An arginine stands out on the surface of this target, a MarR family winged helix-turn-helix transcriptional regulator from Staphylococcus. It offers a two-helix minibinder both a positive charge to pair with and a long stem to lie against.

Target sequence: MKRDNQSLNKEFYFNLYNVQRNISRYFTNINLKEFDITYPQFLVLNILWQENTTNVKTIVNSLGLDTGTISPLLKRMENKGLIKRQRSDLDQREVFLYLTEKSIEIANSLDNVINENKAIASLSDSEIKEMNKLLLKILEDK

Starting binder, 66 residues: SRRERILEIKREVQRFALRLYADIIREGDARGGGEEEEEAVEEEAQEAFEDAMSLFPFLLIRELQQ

The two are predicted to dock like this:
């Protein structure tokens, strides 16, 4: 049965927007705030956590930025003790980024915290599973 | 595919949001200041990032309407 029901579609879009916003704000304001990191800083750390070390060029390409734009972000992260920067001995034009003990501990702690996201705590495991199925169905439409 | 188009939209919005964040940090660093000013600038940059990222749901909805 086809529904020509703009009111139902608008309600869904509004709910989806608000749910996404609430989950994102909870993660940023509670989970990341606990460790004194911002979401952009988390994005850089996430890349480094997967590879332990990478060069600045890889971070820039992954985020779609340029070195001039990312430099203030990286400087702040180094000052916070989240990363170390080291120029390559073999190629002085290449700068490598390394995780610190602090950032590795944050990664371990965040794995535990993400599993307990209270922004969706009202849903049971089965309801979350069903929601994922519906969202994937929407993403697969052509 | 629809998934690929959605991922591309997210990356474009994120790039825009990250540029705003970095610009605010750069401008704040140019003014100088102590630890409290640096924290205030970082909070402002985080809020601008979040505001810019809020564009993604609207663009996602437009993609789904096609």
């Amino acid at each position: 049965m086809k529904r020509d029901n703009q009111s139902l579609n608008k309600e869904f879009y509004f709910n989806l927007y608000n749910v996404q916003r609430n989950i994102s704000r909870y993660f940023t304001n509670i989970n990341l705030k606990e460790f004194d990191i911002t979401y952009p800083q988390f994005l850089v750390l996430n890349i480094l956590w997967q590879e332990n070390t990478t060069n600045v060029k890889t971070i820039v390409n992954s985020l779609g930025l340029d070195t001039g734009t990312i430099s203030p972000l990286l400087k702040r992260m180094e000052n916070k003790g989240l990363i170390k920067r080291q120029r390559s001995d073999l190629d002085q034009r290449e700068v490598f980024l390394y995780l610190t003990e602090k950032s590795i501990e944050i990664a371990n702690s965040l794995d535990n915290v993400i599993n307990e996201n209270k922004a969706i705590a009202s849903l049971s495991d089965s309801e979350i599973k069903e929601m994922n199925k519906l969202l994937l169905k929407i993403l697969e439409d052509k | 595919s629809r998934r690929e188009r959605i991922l591309e939209i997210k990356r474009e919005v994120q790039r825009f949001a990250l540029r705003l964040y970095a610009d605010i940090i750069r401008e704040g660093d140019a003014r100088g200041g102590g630890e409290e000013e640096e924290e205030a600038v970082e909070e402002e940059a985080q809020e601008a990032f979040e505001d810019a990222m809020s564009l993604f749901p609207f663009l996602l909805i437009r993609e789904l309407q096609q």

That arginine is the target's Arg76. All structures and outcomes here are computed from models of the interface, not measured.

## Trial 1: Both helices

What happens when the binder takes Gln14Phe, Glu38Asp, Val41Thr and Phe58Tyr together? It ranks far worse, and the starting design remains the baseline. Originally, Gln14 meets target Leu43, Glu38 holds target Arg76, Val41 grazes that arginine, and Phe58 rests on target Tyr17. The variant cannot be placed reliably, so contacts cannot identify a culprit.

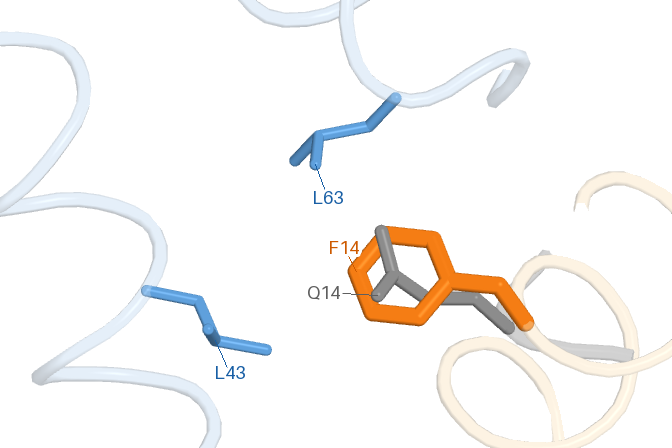
Gln14Phe is shown near target Leu43 and Leu63, with the old side chain gray, the new one orange and target residues blue. Throughout, dashed lines are the polar contacts of just the one model drawn; a bond that most other predictions lack is treated as absent in the text.

## Trial 2: A proline in helix 2

How does Pro57Tyr fare? Predicted affinity increases, and the mutation enters the baseline. Tyrosine keeps proline's contact with target Tyr17 and also reaches target Gln20, forming a hydrogen bond. A larger ring with a polar tip plausibly suits these neighbors, and removing proline may also help the helix.

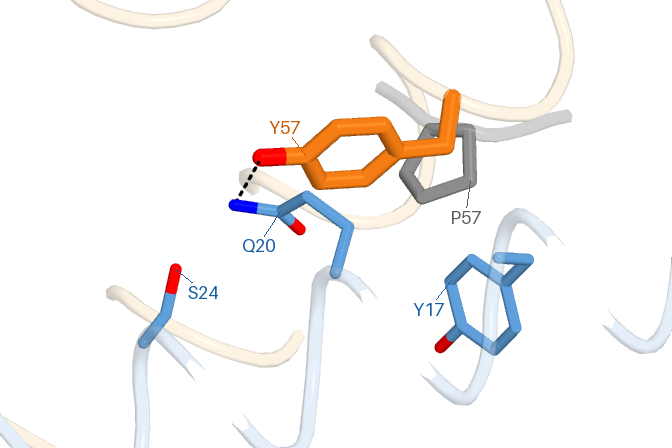
Pro57Tyr appears with target Tyr17, Gln20 and Ser24.

## Trial 3: Branched side chains

What do Arg26Val and Gln46Ile do? They are predicted to destabilize the complex greatly, and are dropped. Position 26 still touches target Pro72. Ile46 meets target Thr38 and Pro40, but leaves Thr28 and cannot reproduce glutamine's hydrogen bond to the Tyr39 backbone. That bond may matter, although neither mutation is tested alone.

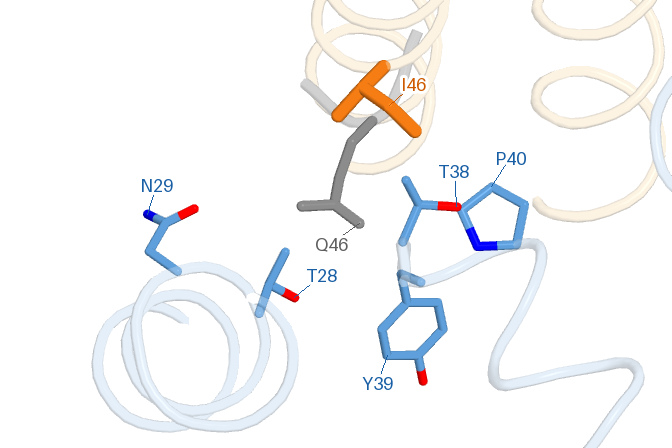
Gln46Ile is drawn among target Thr28, Thr38, Tyr39 and Pro40.

## Trial 4: A shorter acid

Does Glu42Asp, which keeps the charge, make a difference? It ranks worse, so glutamate stays. Salt bridges from this helix 2 position to target Arg76 and Lys80 survive, but the hydrogen bond to target Gln41 and the contact with Thr38 disappear. Reach seems to count alongside charge.

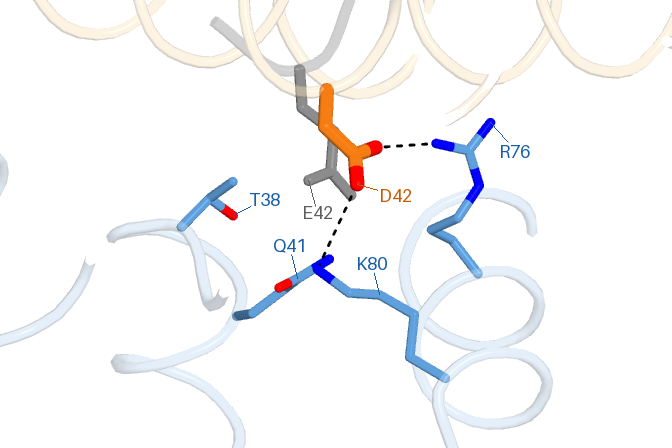
Glu42Asp is shown with target Thr38, Gln41, Arg76 and Lys80.

## Trial 5: The middle of helix 1

And Leu18Met, one nonpolar residue for another? Predicted affinity decreases, and leucine is retained. It sits among target Pro40, Leu43, Leu63 and Leu65, whereas methionine keeps only Pro40 and Leu65. The branched shape probably fills this hydrophobic patch better.

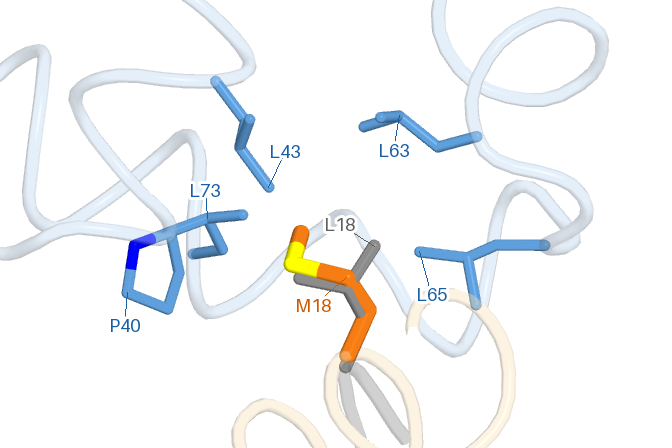
Leu18Met faces target Pro40, Leu43, Leu63 and Leu65.

## Trial 6: Near the C-terminus

What does the positive charge of Gln65Arg bring? The ranking hardly moves, and the baseline stands. Either side chain leans on target Tyr13, and the added charge finds no partner.

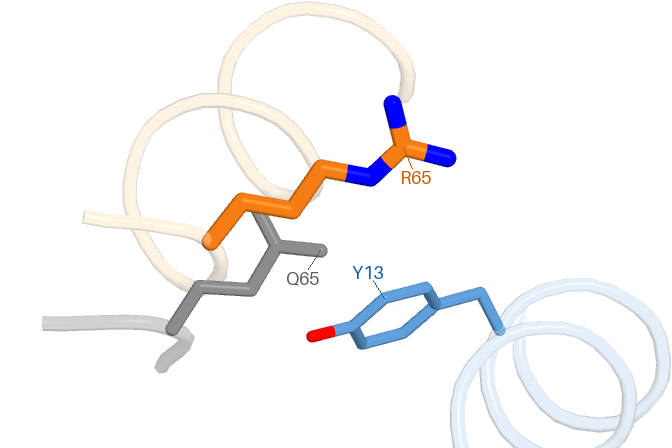
Gln65Arg lies beside target Tyr13.

## Trial 7: Charge or ring

How does the complex respond to Arg19Tyr? Predicted affinity is about the same, so arginine stays. On helix 1, a salt bridge to target Asp66 becomes a hydrogen bond, while contact with target Thr69 persists and Leu65 is added. The gains and losses may cancel.

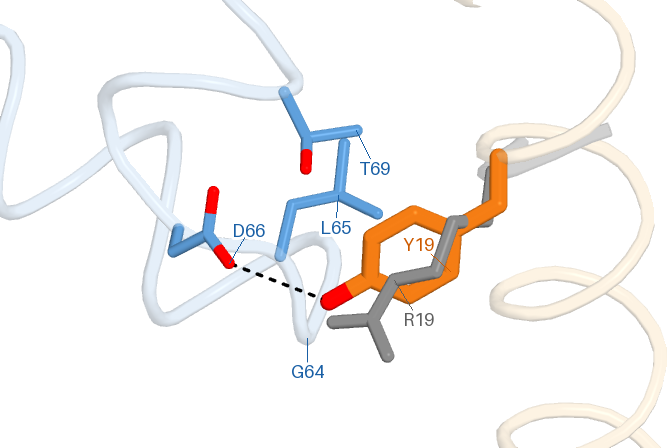
Arg19Tyr appears near target Leu65, Asp66 and Thr69.

## Trial 8: Smaller residues on helix 1

What follows from Tyr21Asn with Arg26Ala? Predicted affinity decreases sharply, and neither is kept. Tyr21 hydrogen-bonds to target Thr38 and lies against Thr38, Pro40 and Leu73, while asparagine reaches only Pro40. Position 26 still touches target Pro72, making the missing ring the likelier, though unproven, cause.

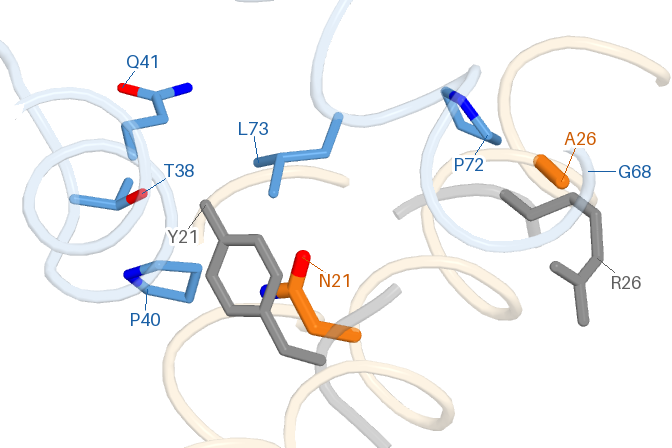
Tyr21Asn and Arg26Ala are drawn with target Thr38, Pro40, Pro72 and Leu73.

## Trial 9: Size and charge

Where does Ala22Met with Glu42Asn rank? Far worse, leaving the baseline unchanged. Ala22 sits against target Thr69, and Glu42 pairs with target Arg76 and Lys80. Crowding and lost charge are both possible, but the variant yields no dependable binding geometry to check.

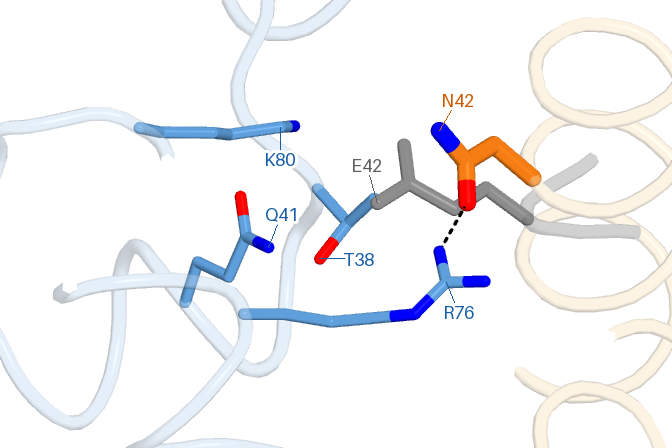
Glu42Asn is shown near target Thr38, Gln41, Arg76 and Lys80.

## Trial 10: Along helix 2

What about Gln46Asn, Phe49Tyr, Glu50Met and Ser54Asp together? The set is predicted to stabilize the complex and becomes the baseline.

Asn46 preserves the hydrogen bond to the target's Tyr39 backbone and adds another to Thr28. Tyr49, like phenylalanine, covers target Tyr39 and Pro40. Where Glu50 only brushes the surface, Met50 spreads across target Ser24, Arg25, Thr28 and Tyr39. Asp54 replaces a nearly idle serine and forms salt bridges with target Arg21 and Arg25. Fuller packing and matched charges could both contribute, but their shares cannot be separated.

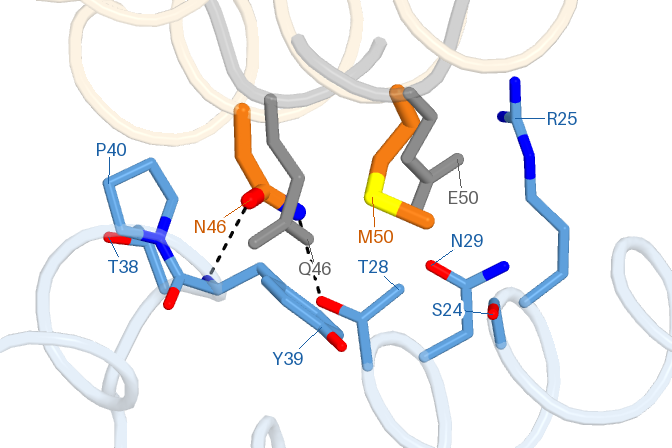
Gln46Asn and Glu50Met appear with target Ser24, Arg25, Thr28, Thr38 and Tyr39.

## Trial 11: One larger, one smaller

How do Leu18Phe and Asp54Ala compare with this baseline? They rank far worse and are discarded. Phe18 keeps leucine's partners and adds target Leu43, while Ala54 gives up the salt bridges to target Arg21 and Arg25. The missing acid is a natural suspect, but helix 1 also loses contact with target Gly64 and Pro72, so the bulkier ring may share responsibility.

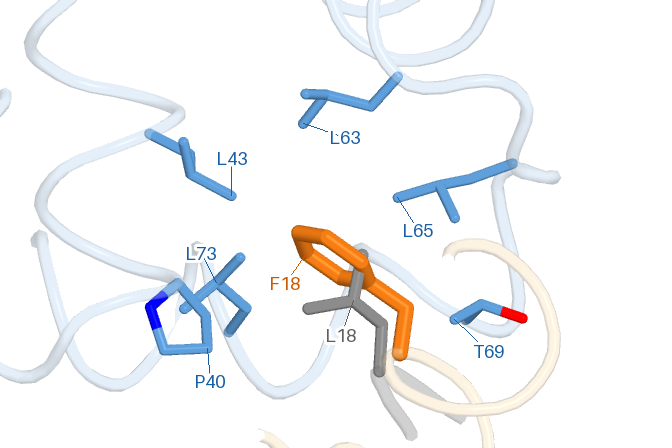
Leu18Phe sits among target Pro40, Leu43, Leu63 and Leu65.

## Trial 12: Positions 10 and 54

Which way do Lys10Tyr and Asp54Glu move the design? Predicted affinity increases, and both join the baseline. Glu54 retains the salt bridges to target Arg21 and Arg25 and gains a hydrogen bond to Tyr17, although binder Met50 lets go of Arg25. Position 10 has no lasting target contact before or after, so the longer acid is the more plausible contributor, though it is not isolated.

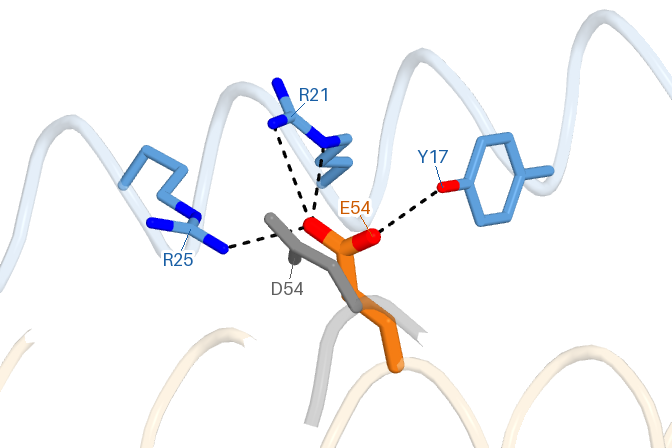
Asp54Glu is drawn with target Tyr17, Arg21 and Arg25.

## Trial 13: Around target Arg76

What is the effect of Asp29Glu with Glu42Tyr? The pair is predicted to destabilize the complex and is set aside. Both positions lose their salt bridges to target Arg76. Tyr42 rests on target Thr38 and Arg76 but abandons Lys80 and Gln41. Binder Glu38 picks up a salt bridge to Arg76, apparently without making up the difference.

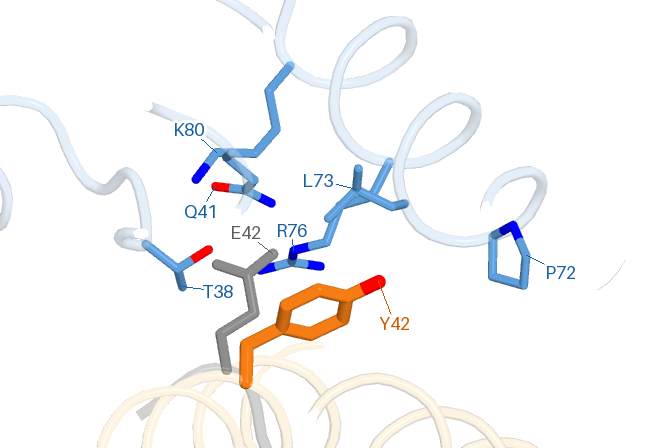
Glu42Tyr appears among target Thr38, Gln41, Arg76 and Lys80.

## Trial 14: Across the interface

What comes of Leu18Pro, Asp29Lys, Glu42Gln and Tyr49Leu? The design ranks far worse, and the baseline holds. With no trustworthy model of this complex, we can only infer why. Proline may distort helix 1, target Arg76 loses acidic partners, and the ring covering target Tyr39 and Pro40 is gone.

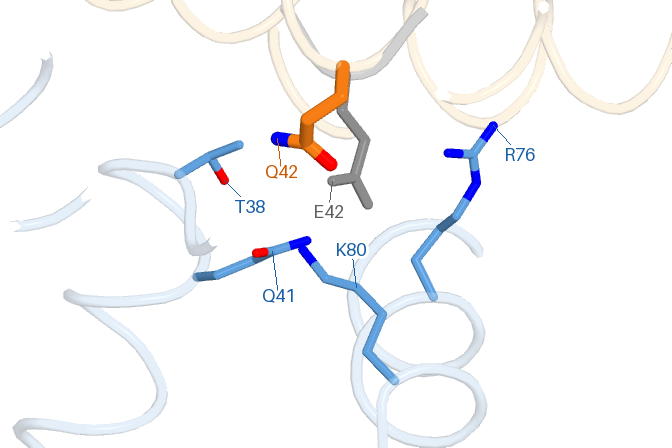
Glu42Gln, with the variant laid onto the earlier design's pose, is shown near target Thr38, Gln41, Arg76 and Lys80.

## Trial 15: Beside a target loop

Does Arg15Thr shift the ranking? Not appreciably, and it is not adopted. On helix 1, arginine's contact with target Gly64 gives way to a hydrogen bond to the backbone of target Leu63, seemingly an even trade.

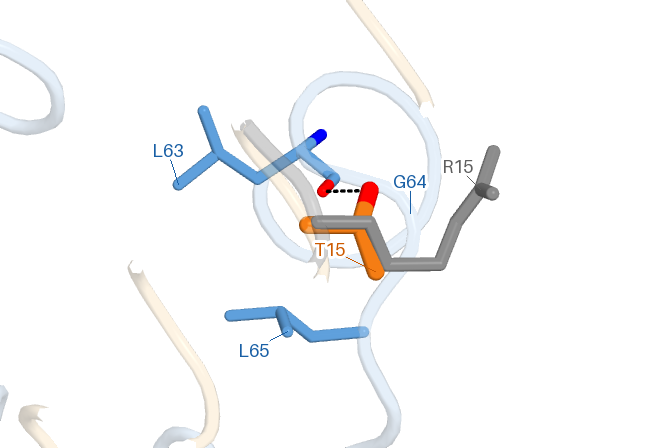
Arg15Thr lies near target Leu63, Gly64 and Leu65.

## Trial 16: Ends and middle

How do Arg3Tyr, Ala22Leu, Glu38Ala and Leu64Phe fare together? Predicted affinity decreases steeply, and none is kept. Tyr3 loses a faint contact with target Leu139, and Phe64 trades target Ile138 for Tyr13. Leu22 extends beyond target Thr69 to Leu65 and Leu73. Ala38 keeps its backbone hydrogen bond to target Arg76 but no longer lies against it. Crowding at 22 or lost packing elsewhere could be responsible.

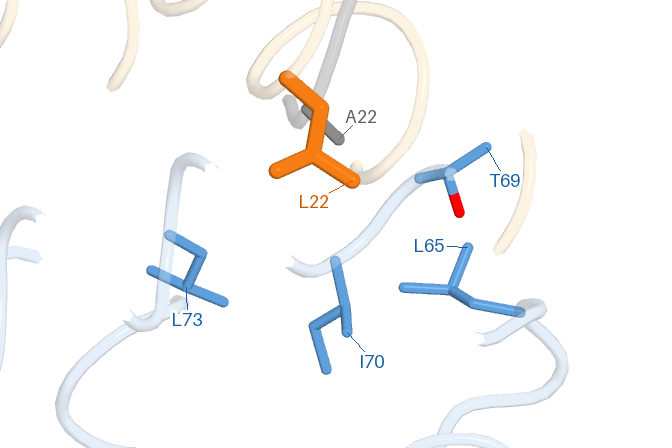
Ala22Leu is drawn with target Leu65, Thr69, Ile70 and Leu73.

## What the target asks of a binder

The best design comes from trial 12 and ranks far better than the start. It carries Lys10Tyr, Gln46Asn, Phe49Tyr, Glu50Met, Ser54Glu and Pro57Tyr.

Final binder: SRRERILEIYREVQRFALRLYADIIREGDARGGGEEEEEAVEEEANEAYMDAMELFYFLLIRELQQ

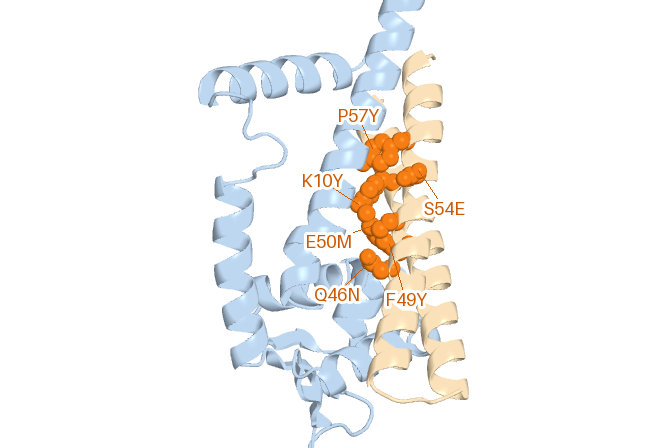
The final complex shows the target in pale blue and the binder in pale orange, with side chains that differ from the start as orange spheres.

The predictions favor a nonpolar center flanked by acids. In the center, binder Leu18 fits the patch around target Pro40, Leu63 and Leu65, with aromatic rings at 21 and 49 nearby. On one flank, Asp29 and the long Glu42 engage target Arg76. On the other, Glu54 faces target Arg21 and Arg25. The favored helix 2 also offers an amide at 46 for the target's Tyr39 backbone, methionine at 50 for packing, and tyrosine at 57 for target Tyr17 and Gln20.

Single mutations support Leu18, Glu42 and Tyr57 most directly, while the other preferences are inferred from combinations. Binder positions 15, 19 and 65 tolerate the alternatives tried. The models argue against shortening Glu42 or replacing Leu18 and, less certainly, against removing the flanking acids, shrinking Tyr21, enlarging Ala22 or making position 46 nonpolar.